# Reading a minibinder interface, mutation by mutation

The target was a gammaproteobacterial protein in which a DSP-PTPase phosphatase is fused to an NAD+ kinase domain; the sequence used may cover only one domain.

Target sequence: MQTNIKNYLAVTTTIASSGQPAVNEFEQIAEQGYQVIINLAMPDSSSAIADEGHIVTSLGMTYVHIPVPFDAPKQSHLIQFFNVMAGLSDRKIWVHCALNYRASAFLYLYLRVIEQLPEHEAKQAMLPSWQPNETWSAFITQSEAMLLEAVK

Starting 69-residue minibinder: QISIEEANAGSGKKTPLGRLFRKYYITAIFIQFYEVILKKDGSEEAKKMLKKLKKELKKLEKKIKKLEQ

Modelled complex:
């Protein structure tokens, strides 16, 4: 997919990520055959679109909203995300937040833990321009280490 | 206990059984995660999450057994 949607990444052949799409950009996403939008941004963020769910579903896509506070990611958010991804793994899925920071981290962990990709392949989910702050570095590192140990 | 290899193999990711195996796997790894947290600090959040996840694991086991029949 060729697009100017904010901080777009082609994560796999069936998964894409971005920052907040503009209203007219959801039609472009639907036209590319995406079937599911997962929004990880808070509804009160400055870039939030108040009726995004209506817009997305009016275009024939499934809409899932898992609000993740940027300053307080939790394992309960990750559990919800993993279950949605696994239940819809036969679909083309577009995951977004405001800047593709939360989406990058959650997709990295999904690819590492659930899809069992090696670190270098899963890192393609990470937005290259993002250097995680202390909170996100700790969340990613702890989640990865403990969840990978749990799968052994 | 279902391994990730069982969750991704056999019936495949796109089948009803494969999707149940993946849900079981997710539930199981987070149970182990929260058991570690509970031992470390006795968190009430970890206790509540473990109760919920163990209940879900039992439901998934029943669904998997039905599909394997």
């Amino acid at each position: 997919m060729q697009t100017n949607i904010k901080n777009y990444l082609a994560v796999t052949t069936t998964i894409a990520s971005s920052g907040q799409p503009a209203v007219n950009e959801f039609e472009q996403i639907a036209e590319q055959g995406y079937q599911v939008i997962i929004n990880l941004a808070m509804p009160d963020s400055s870039s939030a679109i108040a009726d995004e769910g209506h817009i997305v579903t009016s275009l024939g896509m499934t809409y899932v909203h898992i609000p993740v506070p940027f300053d307080a990611p939790k394992q309960s958010h990750l559990i919800q995300f993993f279950n949605v991804m696994a239940g819809l793994s036969d679909r083309k899925i577009w995951v977004h937040c405001a800047l593709n920071y939360r989406a990058s981290a959650f997709l990295y962990l999904y690819l590492r833990v659930i899809e069992q990709l090696p670190e270098h392949e899963a890192k393609q989910a990470m937005l290259p321009s993002w250097q995680p702050n202390e909170t996100w570095s700790a969340f990613i590192t702890q989640s990865e280490a403990m969840l990978l140990e749990a799968v052994k | 206990q279902i391994s990730i290899e069982e969750a991704n193999a056999g019936s495949g990711k796109k089948t009803p059984l494969g999707r149940l195996f993946r849900k079981y796997y997710i539930t199981a790894i987070f149970i182990q995660f929260y058991e570690v947290i509970l031992k470390k600090d006795g968190s009430e959040e970890a206790k509540k999450m473990l109760k919920k996840l163990k209940k879900e694991l039992k439901k998934l086991e029943k669904k998997i057994k039905k599909l394997e029949q």

The target's site was mostly helical, with hydrophobic residues such as Ile79, Phe82, Ile114, Leu147 and Val151 alongside the acidic Asp90 and Glu115. The binder met it mainly through its second helix. Below, residues numbered 75 and above are the target's, and the rest are the binder's.

All structures and binding changes were computational predictions, not experimental observations. Each round mutated the parent sequence, the best design so far, and only improvements were carried forward.

## Round 1: Positions 25 and 30

The second helix received glutamate in place of Tyr25 and tryptophan in place of Phe30. Tyr25 had touched target Ile114 and Val151 and hydrogen-bonded to Val113's backbone; Phe30 had nestled among Gln75, Leu78, Ile79, Phe82 and Leu147. Following these mutations, the binder was predicted to bind less tightly. No reliable binding position emerged; charge or extra bulk may have suited these hydrophobic surfaces poorly.

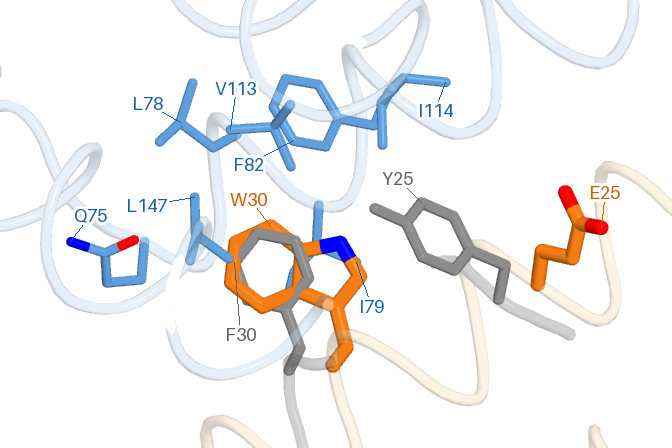
Trp30 and Glu25 near target Phe82 and Ile114, with old side chains gray, new ones orange and target residues blue. Here and below, any dashes link polar atoms that lie close in one sampled model; a bond that most other predictions lack is treated as absent in the text.

## Round 2: Positions 25 and 33

Next came phenylalanine in place of Tyr25, beside target Ile114, and leucine in place of Phe33, which had touched Gln75, Met146 and Leu147. The pair was expected to lower affinity. The binder shifted: Phe25 met Gln116, while Leu33 reached Ile79, Phe82, Leu147 and Val151. Binder Lys13 lost its salt bridge to Glu115, and the repacking apparently cost more than it gained.

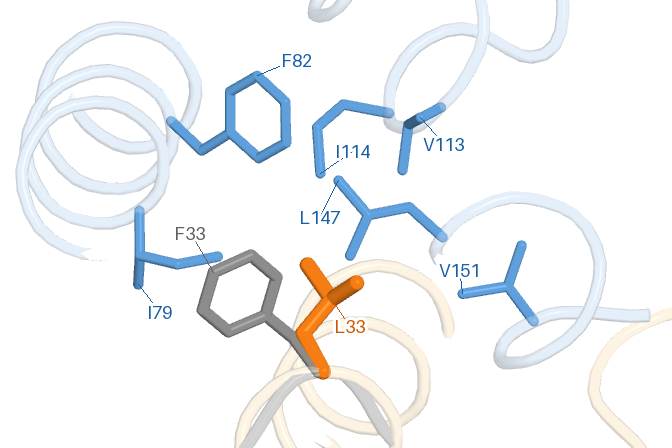
Leu33 near target Phe82 and Leu147, with the old binder overlaid on the new pose.

## Round 3: Positions 4 and 29

Lysine in place of Ile4 altered a first-helix contact with target Gln116, and phenylalanine in place of Ile29 altered packing against Leu147, Ala150 and Val151. In the computational screen, they were predicted to weaken binding greatly. The binder could not be placed reliably; crowding by the ring was one possible cause.

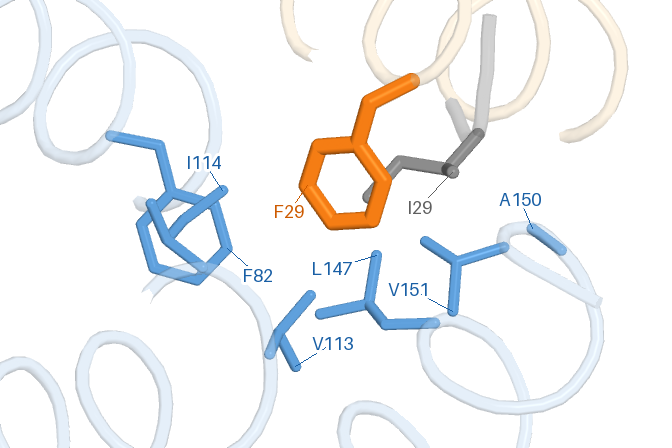
Phe29 near target Leu147, Ala150 and Val151.

## Round 4: Positions 22 and 29

Phenylalanine in place of Ile29 returned with tyrosine in place of Arg22. The arginine had touched target Ala86, hydrogen-bonded to Ser89 and Tyr110, and formed a salt bridge with Glu115. The predicted effect was strongly detrimental. The complex was uncertain, but lost charge pairing could have compounded crowding.

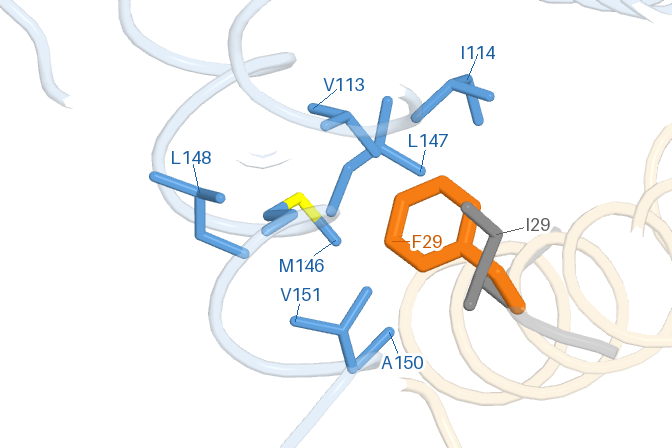
Phe29 near target Leu147 and Val151, overlaid on the earlier design's pose.

## Round 5: Position 25

Serine in place of Tyr25 shortened the side chain lying against target Ile114 and Val151. Following this mutation, the binder was predicted to bind less tightly. Ser25 made no lasting contact, suggesting that a hydroxyl on a short side chain could not replace the ring's packing.

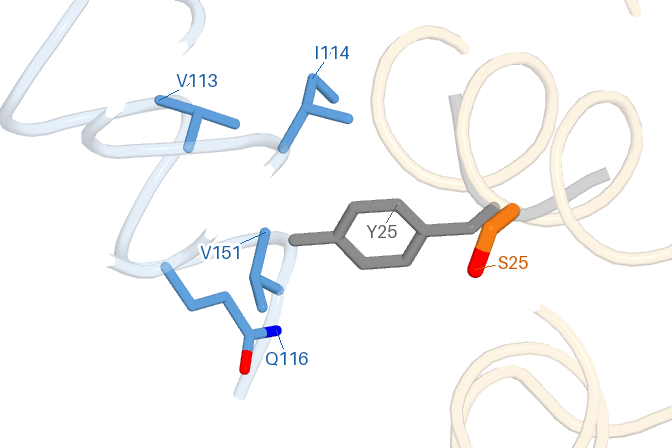
Ser25 with target Val113, Ile114 and Val151.

## Round 6: Positions 33 and 37

Glutamate in place of Phe33, a neighbor of target Met146 and Leu147, accompanied valine in place of Ile37, which had only grazed Met146. They were expected to lower affinity sharply. No dependable complex emerged. Burying a carboxylate strips away its water, a plausible penalty here.

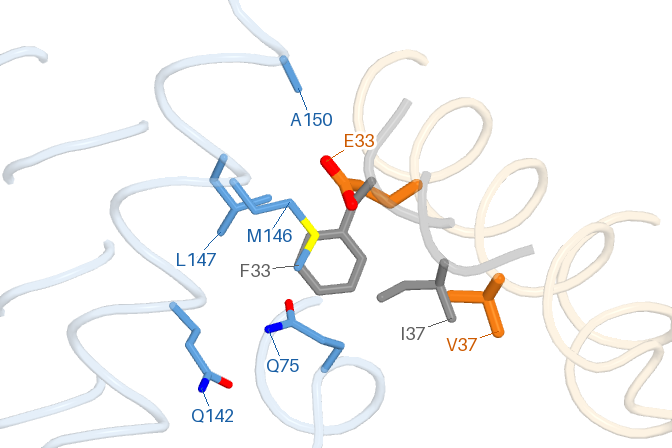
Glu33 and Val37 with target Met146 and Leu147.

## Round 7: Positions 29 and 33

Tryptophan in place of Ile29 and serine in place of Phe33 changed residues that had both touched target Leu147. The screen predicted much weaker binding. The geometry was unresolved, but added bulk at one helical turn probably could not substitute for packing at the next.

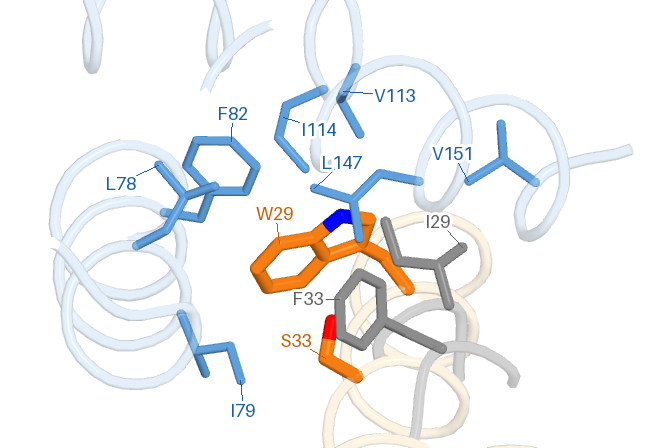
Trp29 and Ser33 with target Phe82, Leu147 and Val151.

## Round 8: Positions 26 and 33

Glutamate in place of Ile26, which had rested on target Phe82, Asn83 and Ile114, came with glutamine in place of Phe33, beside Met146. The computed effect was severely detrimental. No convincing arrangement was found, perhaps because both mutations presented polar groups to hydrophobic surfaces.

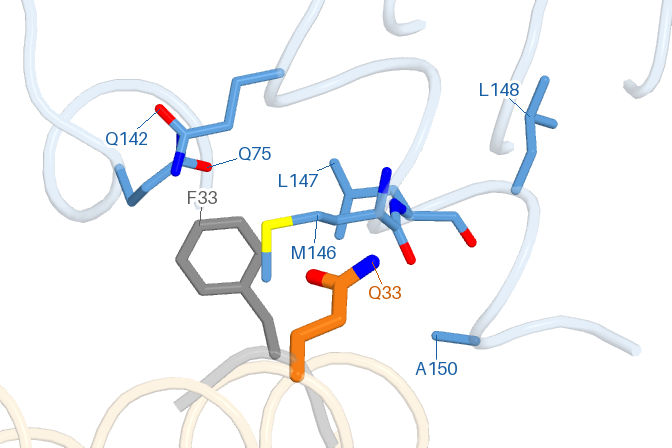
Gln33 near target Met146 and Leu147, overlaid on the earlier design's pose.

## Round 9: Positions 22 and 30

This round put lysine in place of Arg22, the partner of target Glu115, and tyrosine in place of Phe30, beside Leu78 and Phe82. The resulting binder was predicted to bind far less tightly. Its placement was uncertain. Lysine preserved the charge, so a buried tyrosine hydroxyl was the likelier problem, though it was not tested alone.

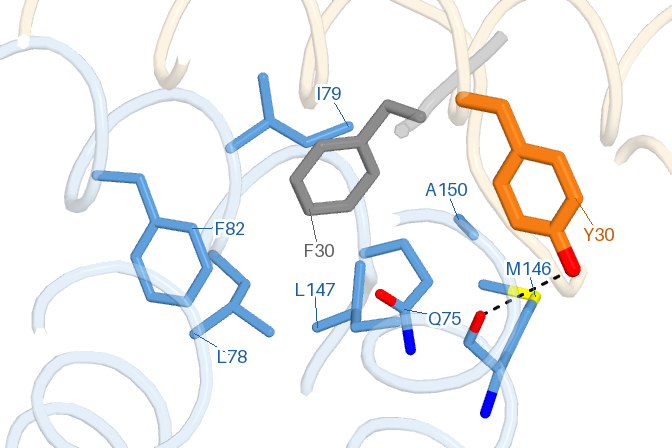
Tyr30 near target Leu78, Ile79 and Phe82.

## Round 10: Positions 13 and 29

Asparagine in place of Lys13, a loop residue paired with target Glu115, joined phenylalanine in place of Ile29, beside Ala150. Affinity was expected to fall steeply. Again no reliable complex formed. Every aromatic at position 29 had fared badly, suggesting limited room, although each came with another mutation.

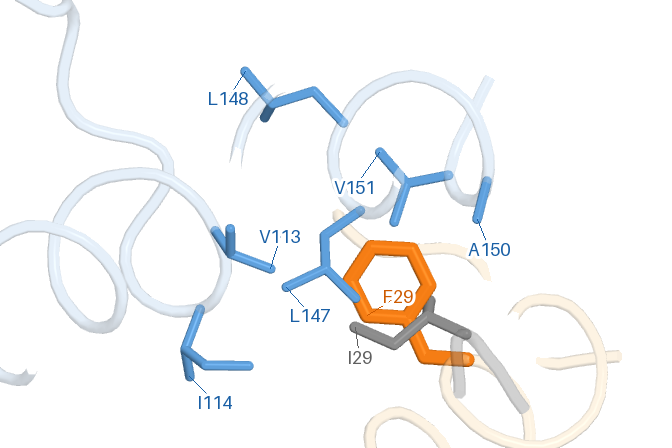
Phe29 with target Leu147, Ala150 and Val151.

## Round 11: Positions 19 and 26

The second helix took asparagine in place of Arg19, which had touched target Gly87 and paired with Asp90, and histidine in place of Ile26, beside Phe82. In the screen, binding was predicted to weaken greatly. New contacts could not be assigned; losing either the salt bridge or the nonpolar packing might have been responsible.

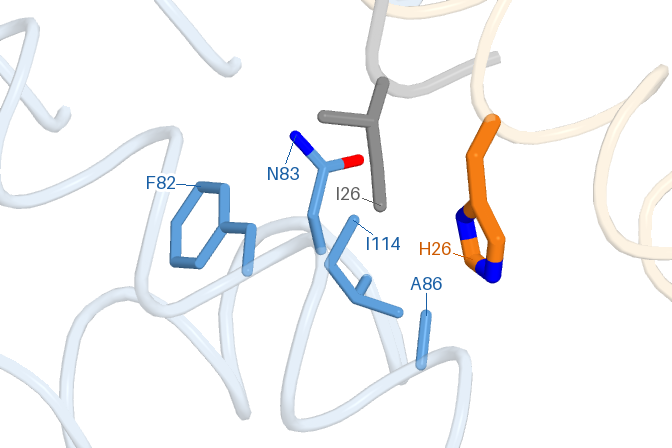
His26 near target Phe82, Asn83 and Ile114.

## Round 12: Positions 25 and 30

Histidine in place of Tyr25 and isoleucine in place of Phe30 replaced the rings facing target Ile114 and Phe82, respectively. The modelled effect was highly detrimental. No trustworthy structure resulted, but both replacements plausibly covered less hydrophobic surface.

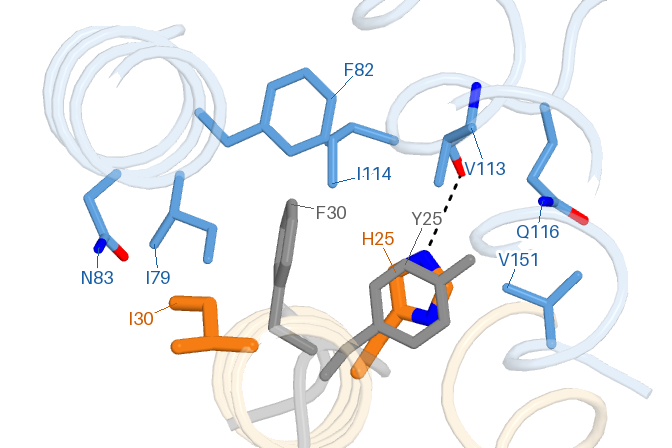
Ile30 and His25 with target Phe82 and Ile114.

## Round 13: Position 25

Phenylalanine in place of Tyr25 removed only the hydroxyl that had bonded to target Val113's backbone. Following this mutation, the binder was predicted to bind more tightly, and it became the parent sequence. Phe25 still lay against Ile114 and Val151, and binder Leu53 gained contact with Ile79. The hydrogen bond may never have repaid the cost of taking the hydroxyl out of water. In hindsight, this implicated Leu33 in round 2.

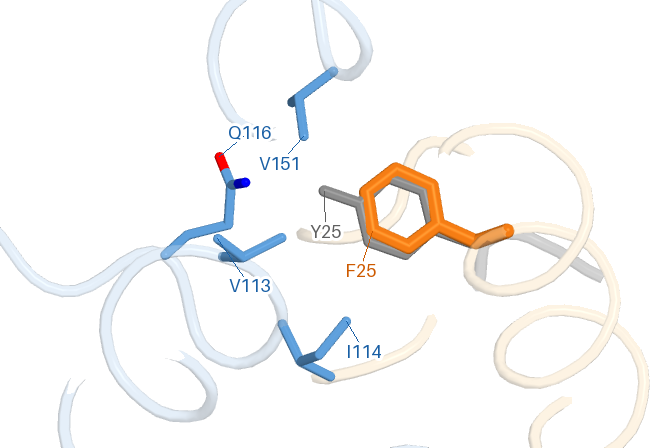
Phe25 near target Val113, Ile114 and Val151.

## Round 14: Positions 4 and 25

Leucine went in place of both Ile4, beside target Gln116, and Phe25, against Ile114 and Val151. This was expected to lower affinity greatly. Leu4 reached Ile114, Gln116 and Val151, but Leu25 had no stable partner. Binder Phe33 lost Leu147, and Ile37 lost Met146, suggesting a less securely seated second helix.

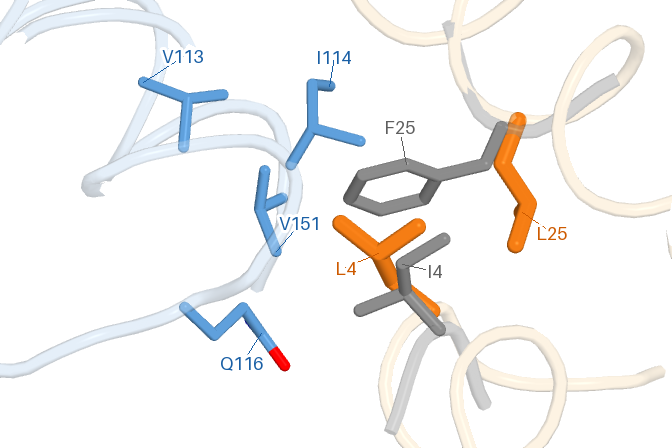
Leu4 and Leu25 with target Ile114, Gln116 and Val151.

## Round 15: Positions 22 and 33

Lysine in place of Arg22, which had bonded to target Ser89, Tyr110 and Glu115, accompanied alanine in place of Phe33, against Gln75, Met146 and Leu147. The screen predicted roughly unchanged binding, so the parent sequence stayed. Lys22 lost the bonds to Ser89 and Tyr110 but kept the salt bridge and touched Ala86 and Ile114; Ala33 touched only Met146. Either the ring was dispensable or lysine offset its loss.

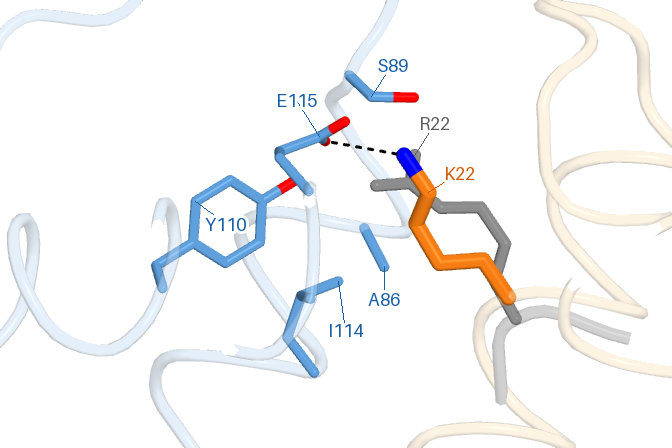
Lys22 near target Ala86, Ile114 and Glu115.

## Round 16: Positions 22 and 32

Lysine in place of Arg22 recurred, now with lysine in place of Gln32, which had touched target Ala150 and hydrogen-bonded to its backbone. The predicted effect was favorable, and both mutations entered the parent sequence. Lys22 again met Ala86, Ile114 and Glu115, while Lys32 touched Ala150 without the hydrogen bond.

Among other shifts, binder Ile4 moved from Gln116 to Val151, Asn8 bonded to Gln116, and Lys13 lost Glu115. Lys22's blend of packing and charge pairing may have helped, but neither mutation was isolated.

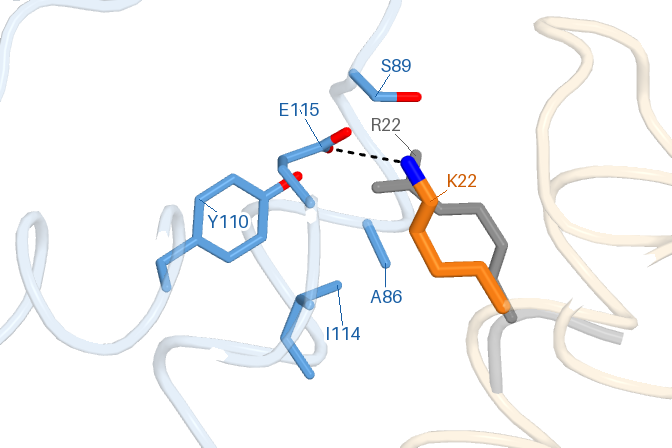
Lys22 with target Ser89, Tyr110, Ile114 and Glu115.

## Round 17: Position 53

Phenylalanine in place of Leu53 enlarged a third-helix residue touching target Ile79. With this mutation, the binder was predicted to bind less tightly. Phe53 still touched Ile79, so the contacts did not explain the decline.

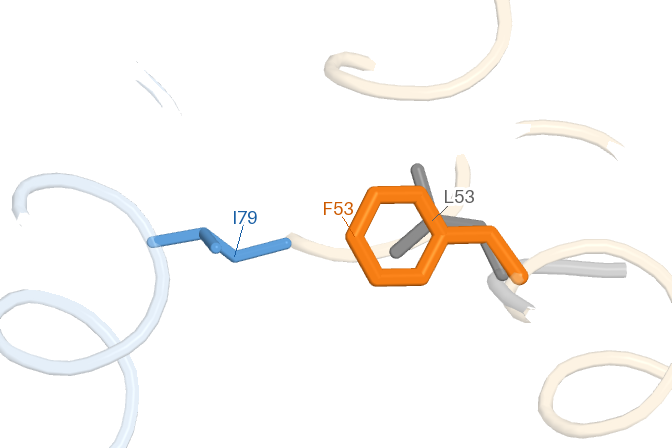
Phe53 beside target Ile79.

## Round 18: Position 25

Lysine in place of Phe25 replaced the ring against target Ile114 and Val151. It was expected to lower affinity. Lys25 touched Ile114 and bonded to its backbone but lost Val151, while binder Lys32 bonded to Lys152's backbone. These hydrogen bonds apparently could not make up for the ring.

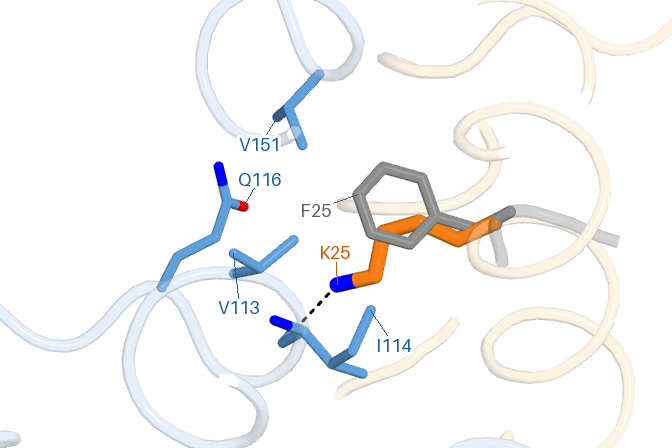
Lys25 with target Ile114 and Val151.

## Round 19: Positions 8 and 34

The first helix took leucine in place of Asn8, which had hydrogen-bonded to target Gln116, and the second took phenylalanine in place of Tyr34, which had touched Gln75. In the screen, the pair was predicted to strengthen binding, and both were kept. Each packed against its previous partner, and binder Phe33 gained Gln142. Shedding polar groups may have made burial cheaper, though their separate contributions were unknown.

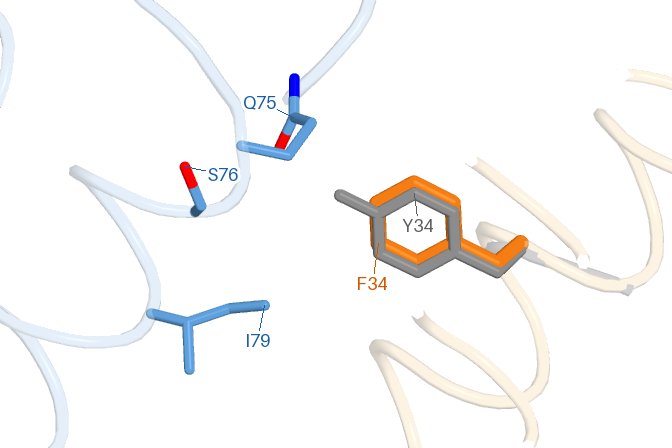
Phe34 near target Gln75, Ser76 and Ile79.

## What the target wanted

The best design carried Leu8, Lys22, Phe25, Lys32 and Phe34, and was predicted to bind far better than the starting design, with a confidently modelled interface.

Final sequence: QISIEEALAGSGKKTPLGRLFKKYFITAIFIKFFEVILKKDGSEEAKKMLKKLKKELKKLEKKIKKLEQ

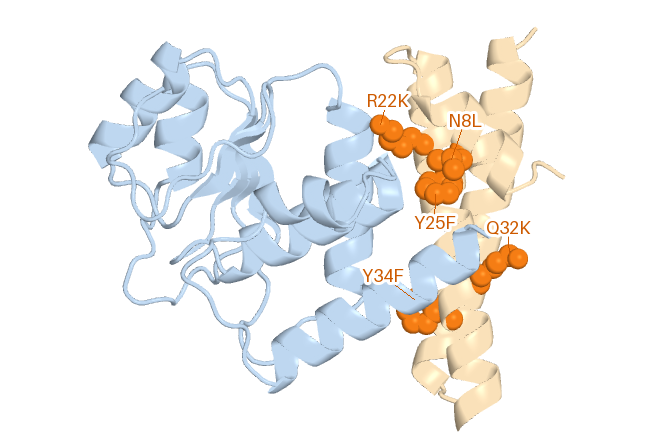
The final complex, with the target pale blue, the binder pale orange and mutated side chains as orange spheres.

The predictions favored a hydrophobic face on the binder's second helix: Phe25 against target Ile114 and Val151, Ile26 and Phe30 around Phe82, and compact Ile29 against Leu147, Ala150 and Val151. Positive residues at 19 and 22 complemented Asp90 and Glu115, while nonpolar residues at 8 and 34 covered Gln116 and Gln75.

The firmest preferences, from single mutations, were phenylalanine at 25 and leucine over phenylalanine at 53. Paired mutations argued more tentatively against aromatics at 29, any tested replacement of Phe30, and polar residues at 26 or 33. Position 33 tolerated alanine alongside Lys22, yet leucine there was disfavored, so the predictions seemed to reward fitting shapes as well as hydrophobicity.